# Reshaping a minibinder's interface with an LprI-like protein

The starting design was a minibinder of 64 residues, set against a helical, arginine-rich face of its target, a lysozyme inhibitor LprI-like N-terminal domain-containing protein from Chromobacteriaceae.

Target sequence: MRLTPLLLGVLLASPAWSGALDDCEQSKADSPAVAACLQQRHGETSRRLAAQEDKALDAMRKLDAATDGRFHAARELRRARQSYRDYRRQHCDWVEASYASGNGAARARLACEIDLDTQRLADLARHS

Starting binder sequence: MRSEFIDDVDFEGMTLDEIEDYLQKKEYFWEYAGIGKDPDDYPYLFILKYNGNKKELVGIIYLK

The two are predicted to dock like this:
Amino acid sequence: MRLTPLLLGVLLASPAWSGALDDCEQSKADSPAVAACLQQRHGETSRRLAAQEDKALDAMRKLDAATDGRFHAARELRRARQSYRDYRRQHCDWVEASYASGNGAARARLACEIDLDTQRLADLARHS
Amino acid sequence: MRSEFIDDVDFEGMTLDEIEDYLQKKEYFWEYAGIGKDPDDYPYLFILKYNGNKKELVGIIYLK
């Protein structure tokens, strides 16, 4: 069976999930609207992550109660959250710095925080 | 338990889980420190907060 350039074109149509910056730029007509989109998405993602963290912590407290505290699951989750907060801050500090004094640095930082929190949210949901 | 902390909070009678939950909700960081008699039996709980790009000590809870 011969592979043709048309089959390669179909493979390139796979959904590619872009980050929050690309999503807001595709959906908005101008720079003020993009910034507002990012600020709204940042607030929404932060609230969803906080809710998922609370749910996960409650589940780990229940596990610890059922296991007489032998495994310290809630403690380990809180410590993992600390490490995530450190990583997220330092990583997005680097992303912002990579724009130097460019006008997009603040938007890049917001998008960085949204994208990392979205990945964290998905990871916590897989373990809940 | 005795503490030195920038927030005016009394940790007396709280478990470590309750202390960590408070610190997490207030977005502090914490580290167990010092040399105790047993593994995981630390005499201090250090409370930290970012000032710029550095975490700085802002409190100590004496666990012993």

Nothing was measured in a lab: every structure was predicted, and each effect was judged by how a model rated the interface.

From the binder's first helix, D17 and E20 formed salt bridges with target R78, D21 paired with target R61, and Q24 rested against target R81. In the following loop, binder E27 and Y28 held target R85. The binder's second strand laid the aromatic residues F29, W30 and Y32 along the target from R78 to D86. Farther along, binder Y50, G52 and K55 met the patch formed by target D86 and R89.

Each round altered the best design so far, called the incumbent.

## The aromatic strand and its neighbours

Round 1 tried Y32→W, enlarging a binder ring that lay against target R79. The variant came out behind in the prediction, and the starting design stayed. The model could not place the variant on the target with confidence, so no contacts explain the loss. The bulkier ring may have fitted poorly among the side chains then surrounding it.

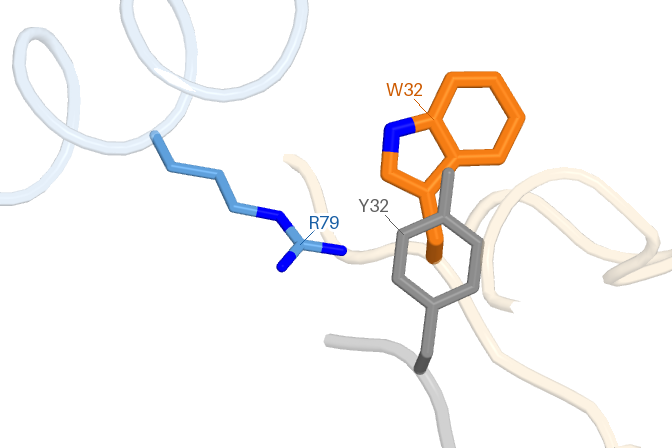
Y32→W beside target R79, with the old side chain in gray, the new one in orange and the target's residues in blue. Each close-up shows one of several predicted models, with close polar atoms joined by dashes; the discussion ignores those that don't recur across predictions.

In round 2, Q24→E put a charge on the helix residue that rested against target R81. This design was predicted to bind more tightly and became the incumbent. E24 now formed a salt bridge with R81. Glutamate is nearly the same size as glutamine, so the substitution probably added electrostatic attraction without needing more room.

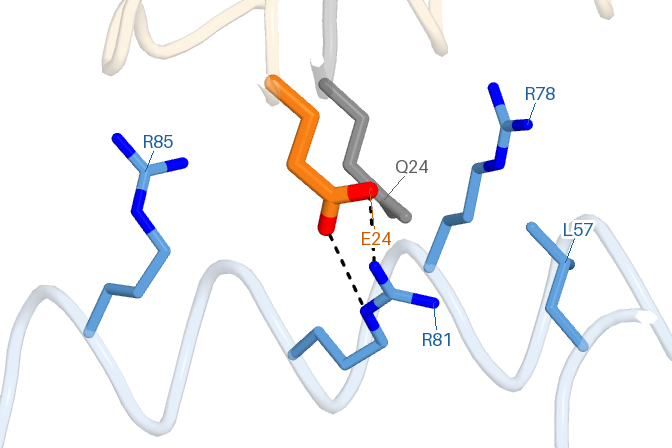
Q24→E among target L57, R78, R81 and R85.

Round 3 made W30→M. The tryptophan had packed against target R78 and Q82, with a backbone hydrogen bond to Q82 as well. The substitution was predicted to be strongly deleterious and was dropped. No reliable binding pose emerged. A flat ring offers a broad, rigid surface to arginine and glutamine side chains, and flexible methionine probably could not supply that support.

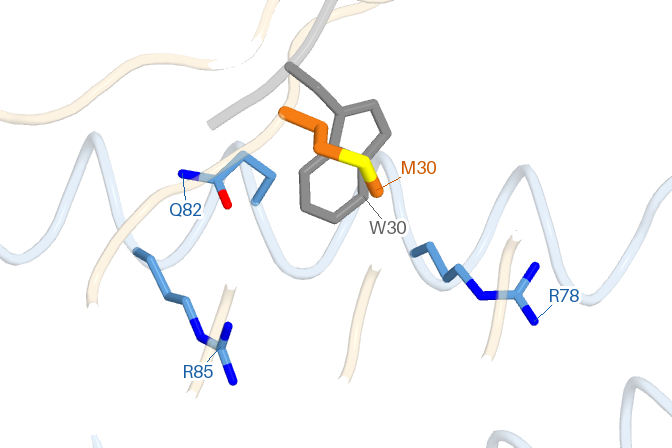
W30→M with target R78, Q82 and R85.

Round 4 shortened a strand residue with E31→D, at a position that had no lasting contact with the target. The change was predicted to be neutral, and the incumbent kept E31. The aspartate found no steady partner either, so in this setting the same charge on a shorter side chain seemed to matter little.

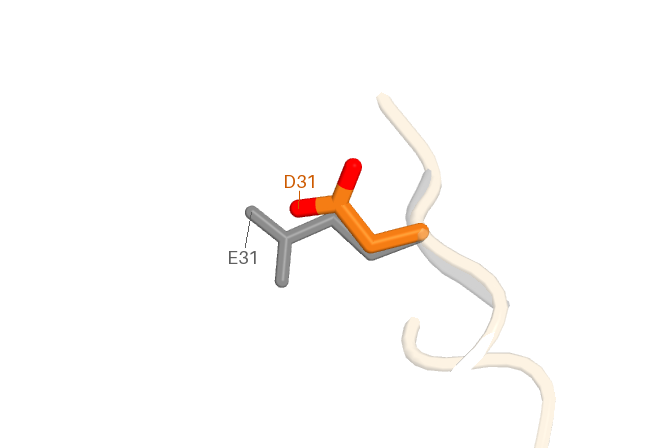
E31→D, with no target residue near enough to be drawn.

Round 5 combined Y28→N + W30→L. Binder Y28 had a backbone hydrogen bond with target R85, while W30 lay over target R78 and Q82. The pair fell far behind in the prediction and was discarded, with no dependable placement on the target. Losing the ring at position 30 was a plausible cause, given round 3, although the loop substitution may have contributed.

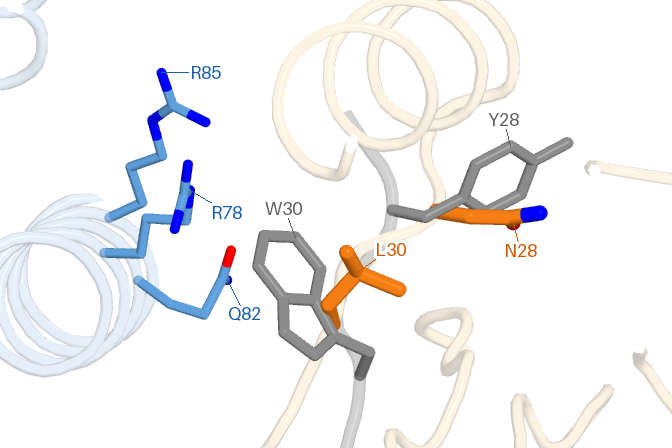
Y28→N + W30→L near target R78, Q82 and R85.

## The acidic helix and the surface around target R78

Round 6 applied D17→W + E20→R + D21→K. In the incumbent, all of these acidic residues formed salt bridges with target R78, and D17 also reached target R61. Predicted binding was much weaker, and the incumbent stood. The variant's pose was uncertain. Removing the acids while bringing positive charges toward an arginine patch probably turned attraction into repulsion, though the substitutions were not tested separately.

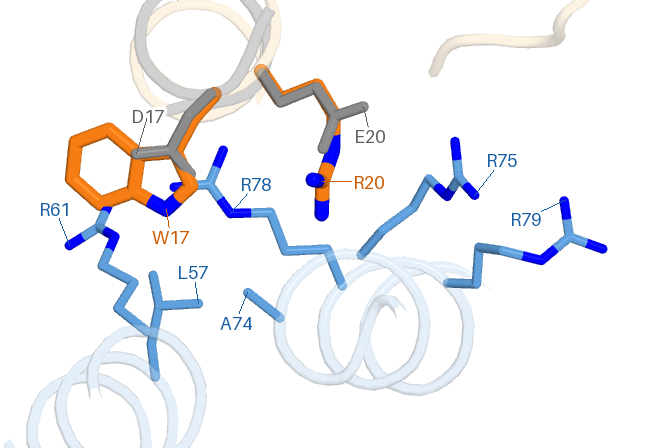
D17→W + E20→R, with the variant laid onto the earlier design's pose near target R61, R75, R78 and R79.

Round 7 tested D17→K + D21→S + E24→V, replacing the binder's partners for target R61, R78 and R81. This set, too, was predicted to be highly deleterious and was left behind. The model settled on no convincing complex. As in round 6, the likely problem was a large loss of negative charge from the helix, made worse by an added positive one.

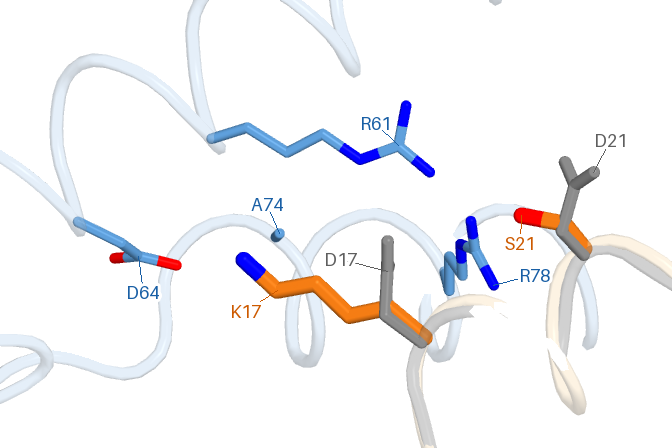
D17→K + D21→S, with the variant overlaid on the earlier design's pose beside target R61, D64, A74 and R78.

Round 8 paired E20→L + W30→Y. Binder E20 had both packed against target R78 and formed a salt bridge with it, and W30 had covered target R78 and Q82. The variant came out ahead in the prediction, and both substitutions were carried forward. L20 still leaned on R78, Y30 lay against Q82, and binder E24 gained a hydrogen bond to Q82. Leucine can contact the hydrocarbon stretch of an arginine, which may have sufficed while neighbouring acids satisfied the charge. Tyrosine preserved the ring that methionine and leucine had lacked at position 30. Neither substitution could be credited alone.

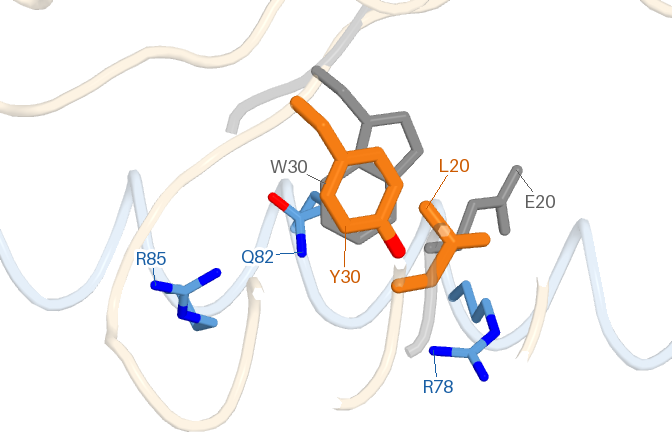
E20→L + W30→Y with target R78, Q82 and R85.

## The loops and the surface around target Q82 and R85

Round 9 introduced Y30→G + P39→A. Binder Y30 sat against target Q82, while the loop residue P39 only grazed target R75. The result was a large predicted loss, and neither substitution was kept. No trustworthy pose was found. Glycine removes the ring and makes a strand more flexible, which fitted the earlier results at position 30, but replacing the proline could also have loosened the loop.

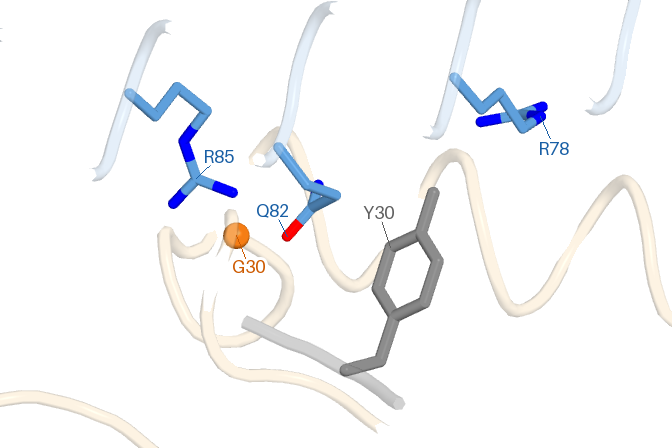
Y30→G, with the variant placed on the earlier design's pose next to target R78, Q82 and R85.

In round 10, F29→D replaced a ring that packed against target R85 and D86. The variant was predicted to bind far more weakly and was set aside. Its position on the target was unresolved. Aspartate probably gave up the packing surface and brought a negative charge close to target D86. Even on an arginine-rich face, the value of an acid depends on its immediate neighbours.

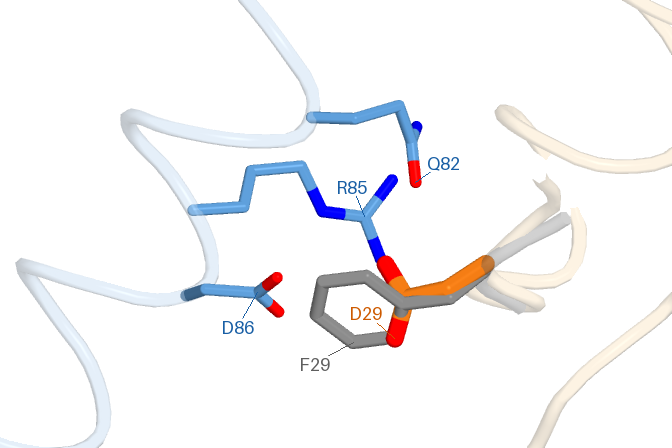
F29→D beside target Q82, R85 and D86.

Round 11 made E24→M + Y28→A + F29→M. By then binder E24 formed salt bridges with target R78 and R81, along with its hydrogen bond to Q82. Y28 had its backbone bond with target R85, and F29 lay on target R85 and D86. The prediction put this variant far behind the incumbent, which was retained. There was no reliable pose to inspect, but losing the charge at position 24 and the ring at position 29 could each have hurt.

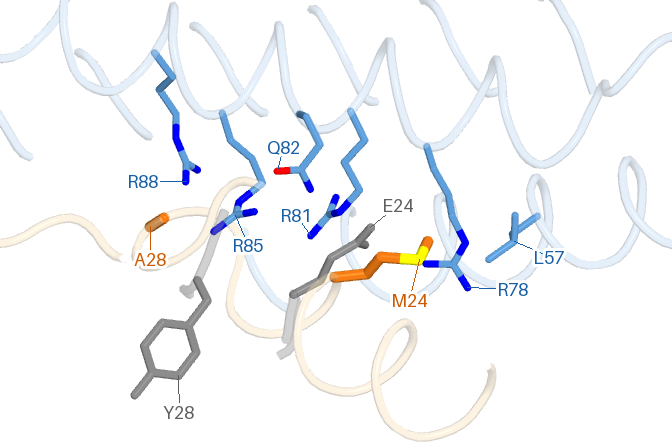
E24→M + Y28→A, with the variant superposed on the earlier design's pose near target R78, R81, Q82 and R85.

Round 12 tried V9→I in a binder loop, where the valine made no persistent target contact. Predicted binding was essentially unchanged, so V9 stayed. Isoleucine did not engage the target either. Elsewhere, binder Y30 gained a hydrogen bond to target Q82 and binder E27 lost its backbone bond with target R85, shifts that apparently had little net effect.

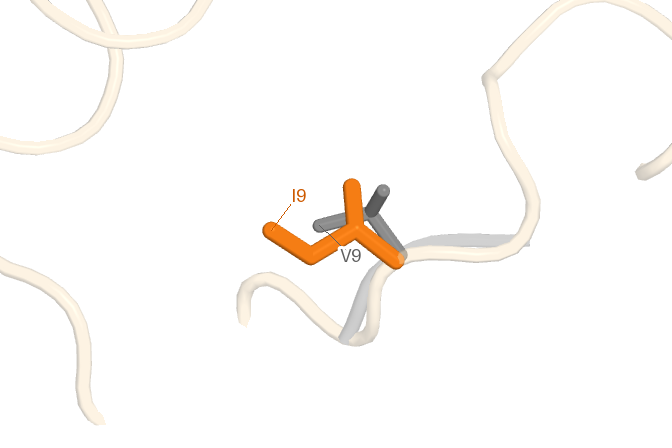
V9→I, with no target residue close enough to appear.

## The strand facing target R75 and R79

Round 13 returned to Y32→W, in an incumbent whose Y32 no longer had a steady target contact. This time the substitution was predicted to be beneficial, and it was adopted. W32 spread across target R75, R78 and R79. Binder Y30 gained packing and a hydrogen bond with R78, and E24 came to rest against target R85, although E27 lost its backbone bond there.

The broad indole ring probably suited this cluster because arginines can lie against aromatic faces. The background differed from round 1 only by Q24→E + E20→L + W30→Y, so some part of that set altered the response to tryptophan. The smaller ring at position 30 may have made room, but this was not isolated.

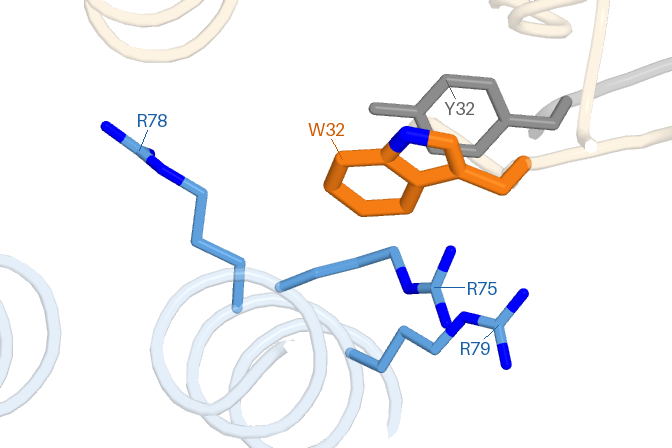
Y32→W with target R75, R78 and R79.

Round 14 combined E31→D + P39→H + L45→I. Binder E31 and L45 had no consistent target contacts, and P39 just brushed target R75. The combination came out ahead in the prediction and became the incumbent. D31 formed a salt bridge with target R79, and binder D40 gained a backbone hydrogen bond with R75, while H39 and I45 made no steady contact. The new bridge was a plausible contributor, as was a shift in the loop after the proline was removed. Because E31→D alone had been neutral in round 4, any benefit from it probably depended on its surroundings.

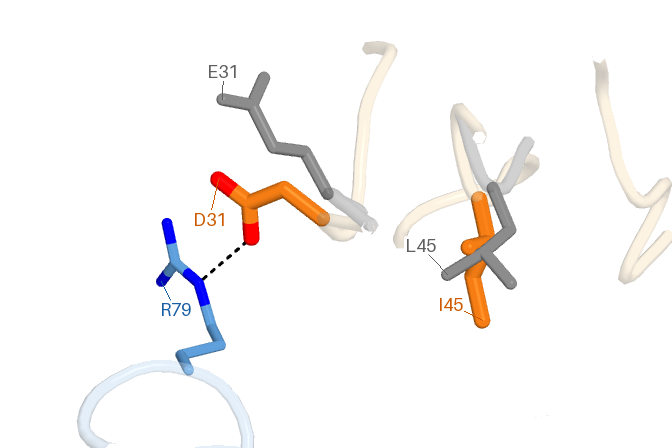
E31→D + L45→I, shown with target R79.

Round 15 tested L20→W + D21→Y + W32→D. Binder L20 packed against target R78, D21 paired with its charge, and W32 covered target R75, R78 and R79. Much weaker binding was predicted, and the variant was rejected. W20 still touched R78, but Y21 had no stable partner and D32 scarcely reached R79. Target R78 also lost its salt bridges with binder D17 and E24 and its hydrogen bond with Y30. The decline probably reflected both the missing ring at position 32 and the disrupted network around R78.

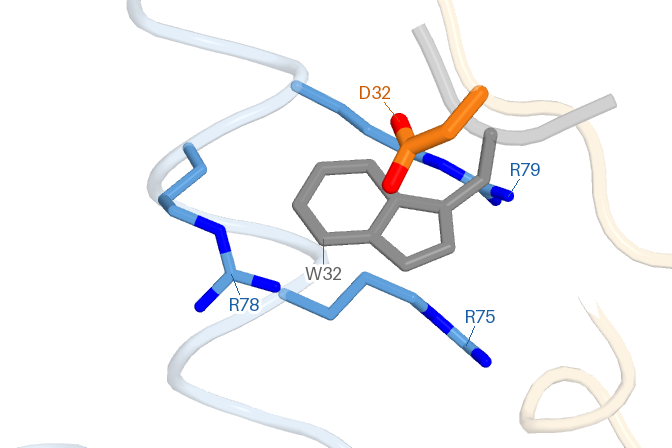
W32→D near target R75, R78 and R79.

Round 16 applied L20→Q + D31→Y + W32→E. Binder L20 had lain against target R78, D31 had bridged to target R79, and W32 had spanned the arginine cluster. The variant came out behind in the prediction, leaving the incumbent in place. Q20 kept the packing against R78, Y31 met target Q82, and E32 formed a salt bridge with target R75. These contacts apparently did not make up for the tryptophan's surface and the bridge to R79, though the cost of each substitution remained unknown.

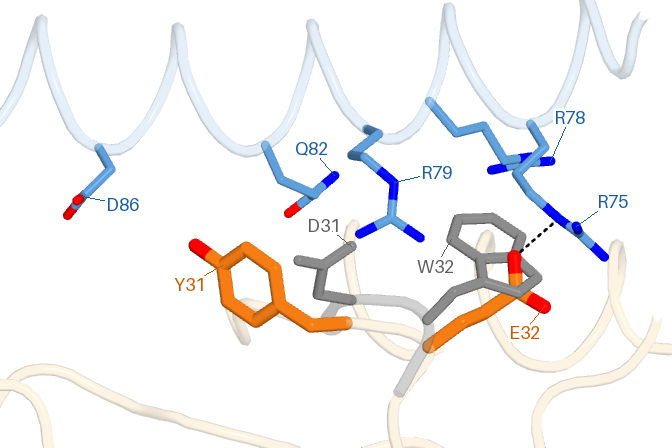
D31→Y + W32→E among target R75, R78, R79, Q82 and D86.

## The interface as a whole

The best design was the incumbent from round 14, carrying E20→L + Q24→E + W30→Y + E31→D + Y32→W + P39→H + L45→I. It came out far ahead of the starting design in the prediction, with a confidently modelled interface.

Final binder sequence: MRSEFIDDVDFEGMTLDEILDYLEKKEYFYDWAGIGKDHDDYPYIFILKYNGNKKELVGIIYLK

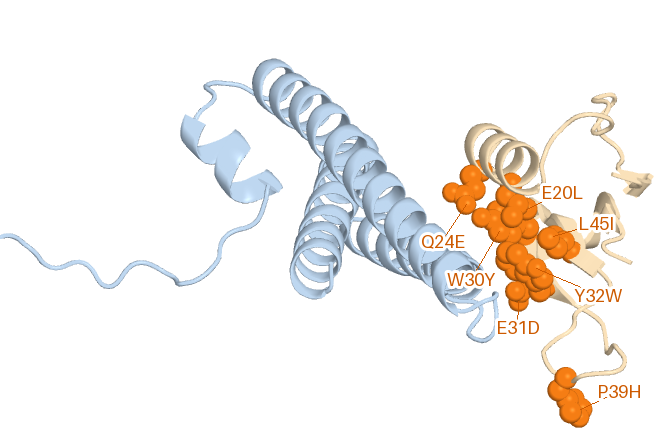
The whole final complex, with the target in pale blue, the binder in pale orange and the side chains that differ from the start as orange spheres.

The predictions favored a binder that met this target's arginines with both negative charge and flat rings. On the binder's helix, that meant acids at positions 17, 21 and 24, gathered around target R78 and extending to R61 and R81, while leucine served for packing at position 20. On the strand, they favored phenylalanine at 29 against target R85 and D86, and an aromatic residue at 30 against target Q82. With L20, E24 and Y30 present, tryptophan was preferred at 32, across target R75, R78 and R79. The best design also had aspartate at 31, paired with R79. Binder Y50, G52 and K55 held the patch around target D86 and R89, but were never varied.

The predictions argued against trading the helix's acids for sets containing positive residues, putting aspartate at position 29 beside target D86, or removing the ring at position 30. Combinations that replaced W32 with an acid were also disfavored, even when that acid found an arginine to pair with.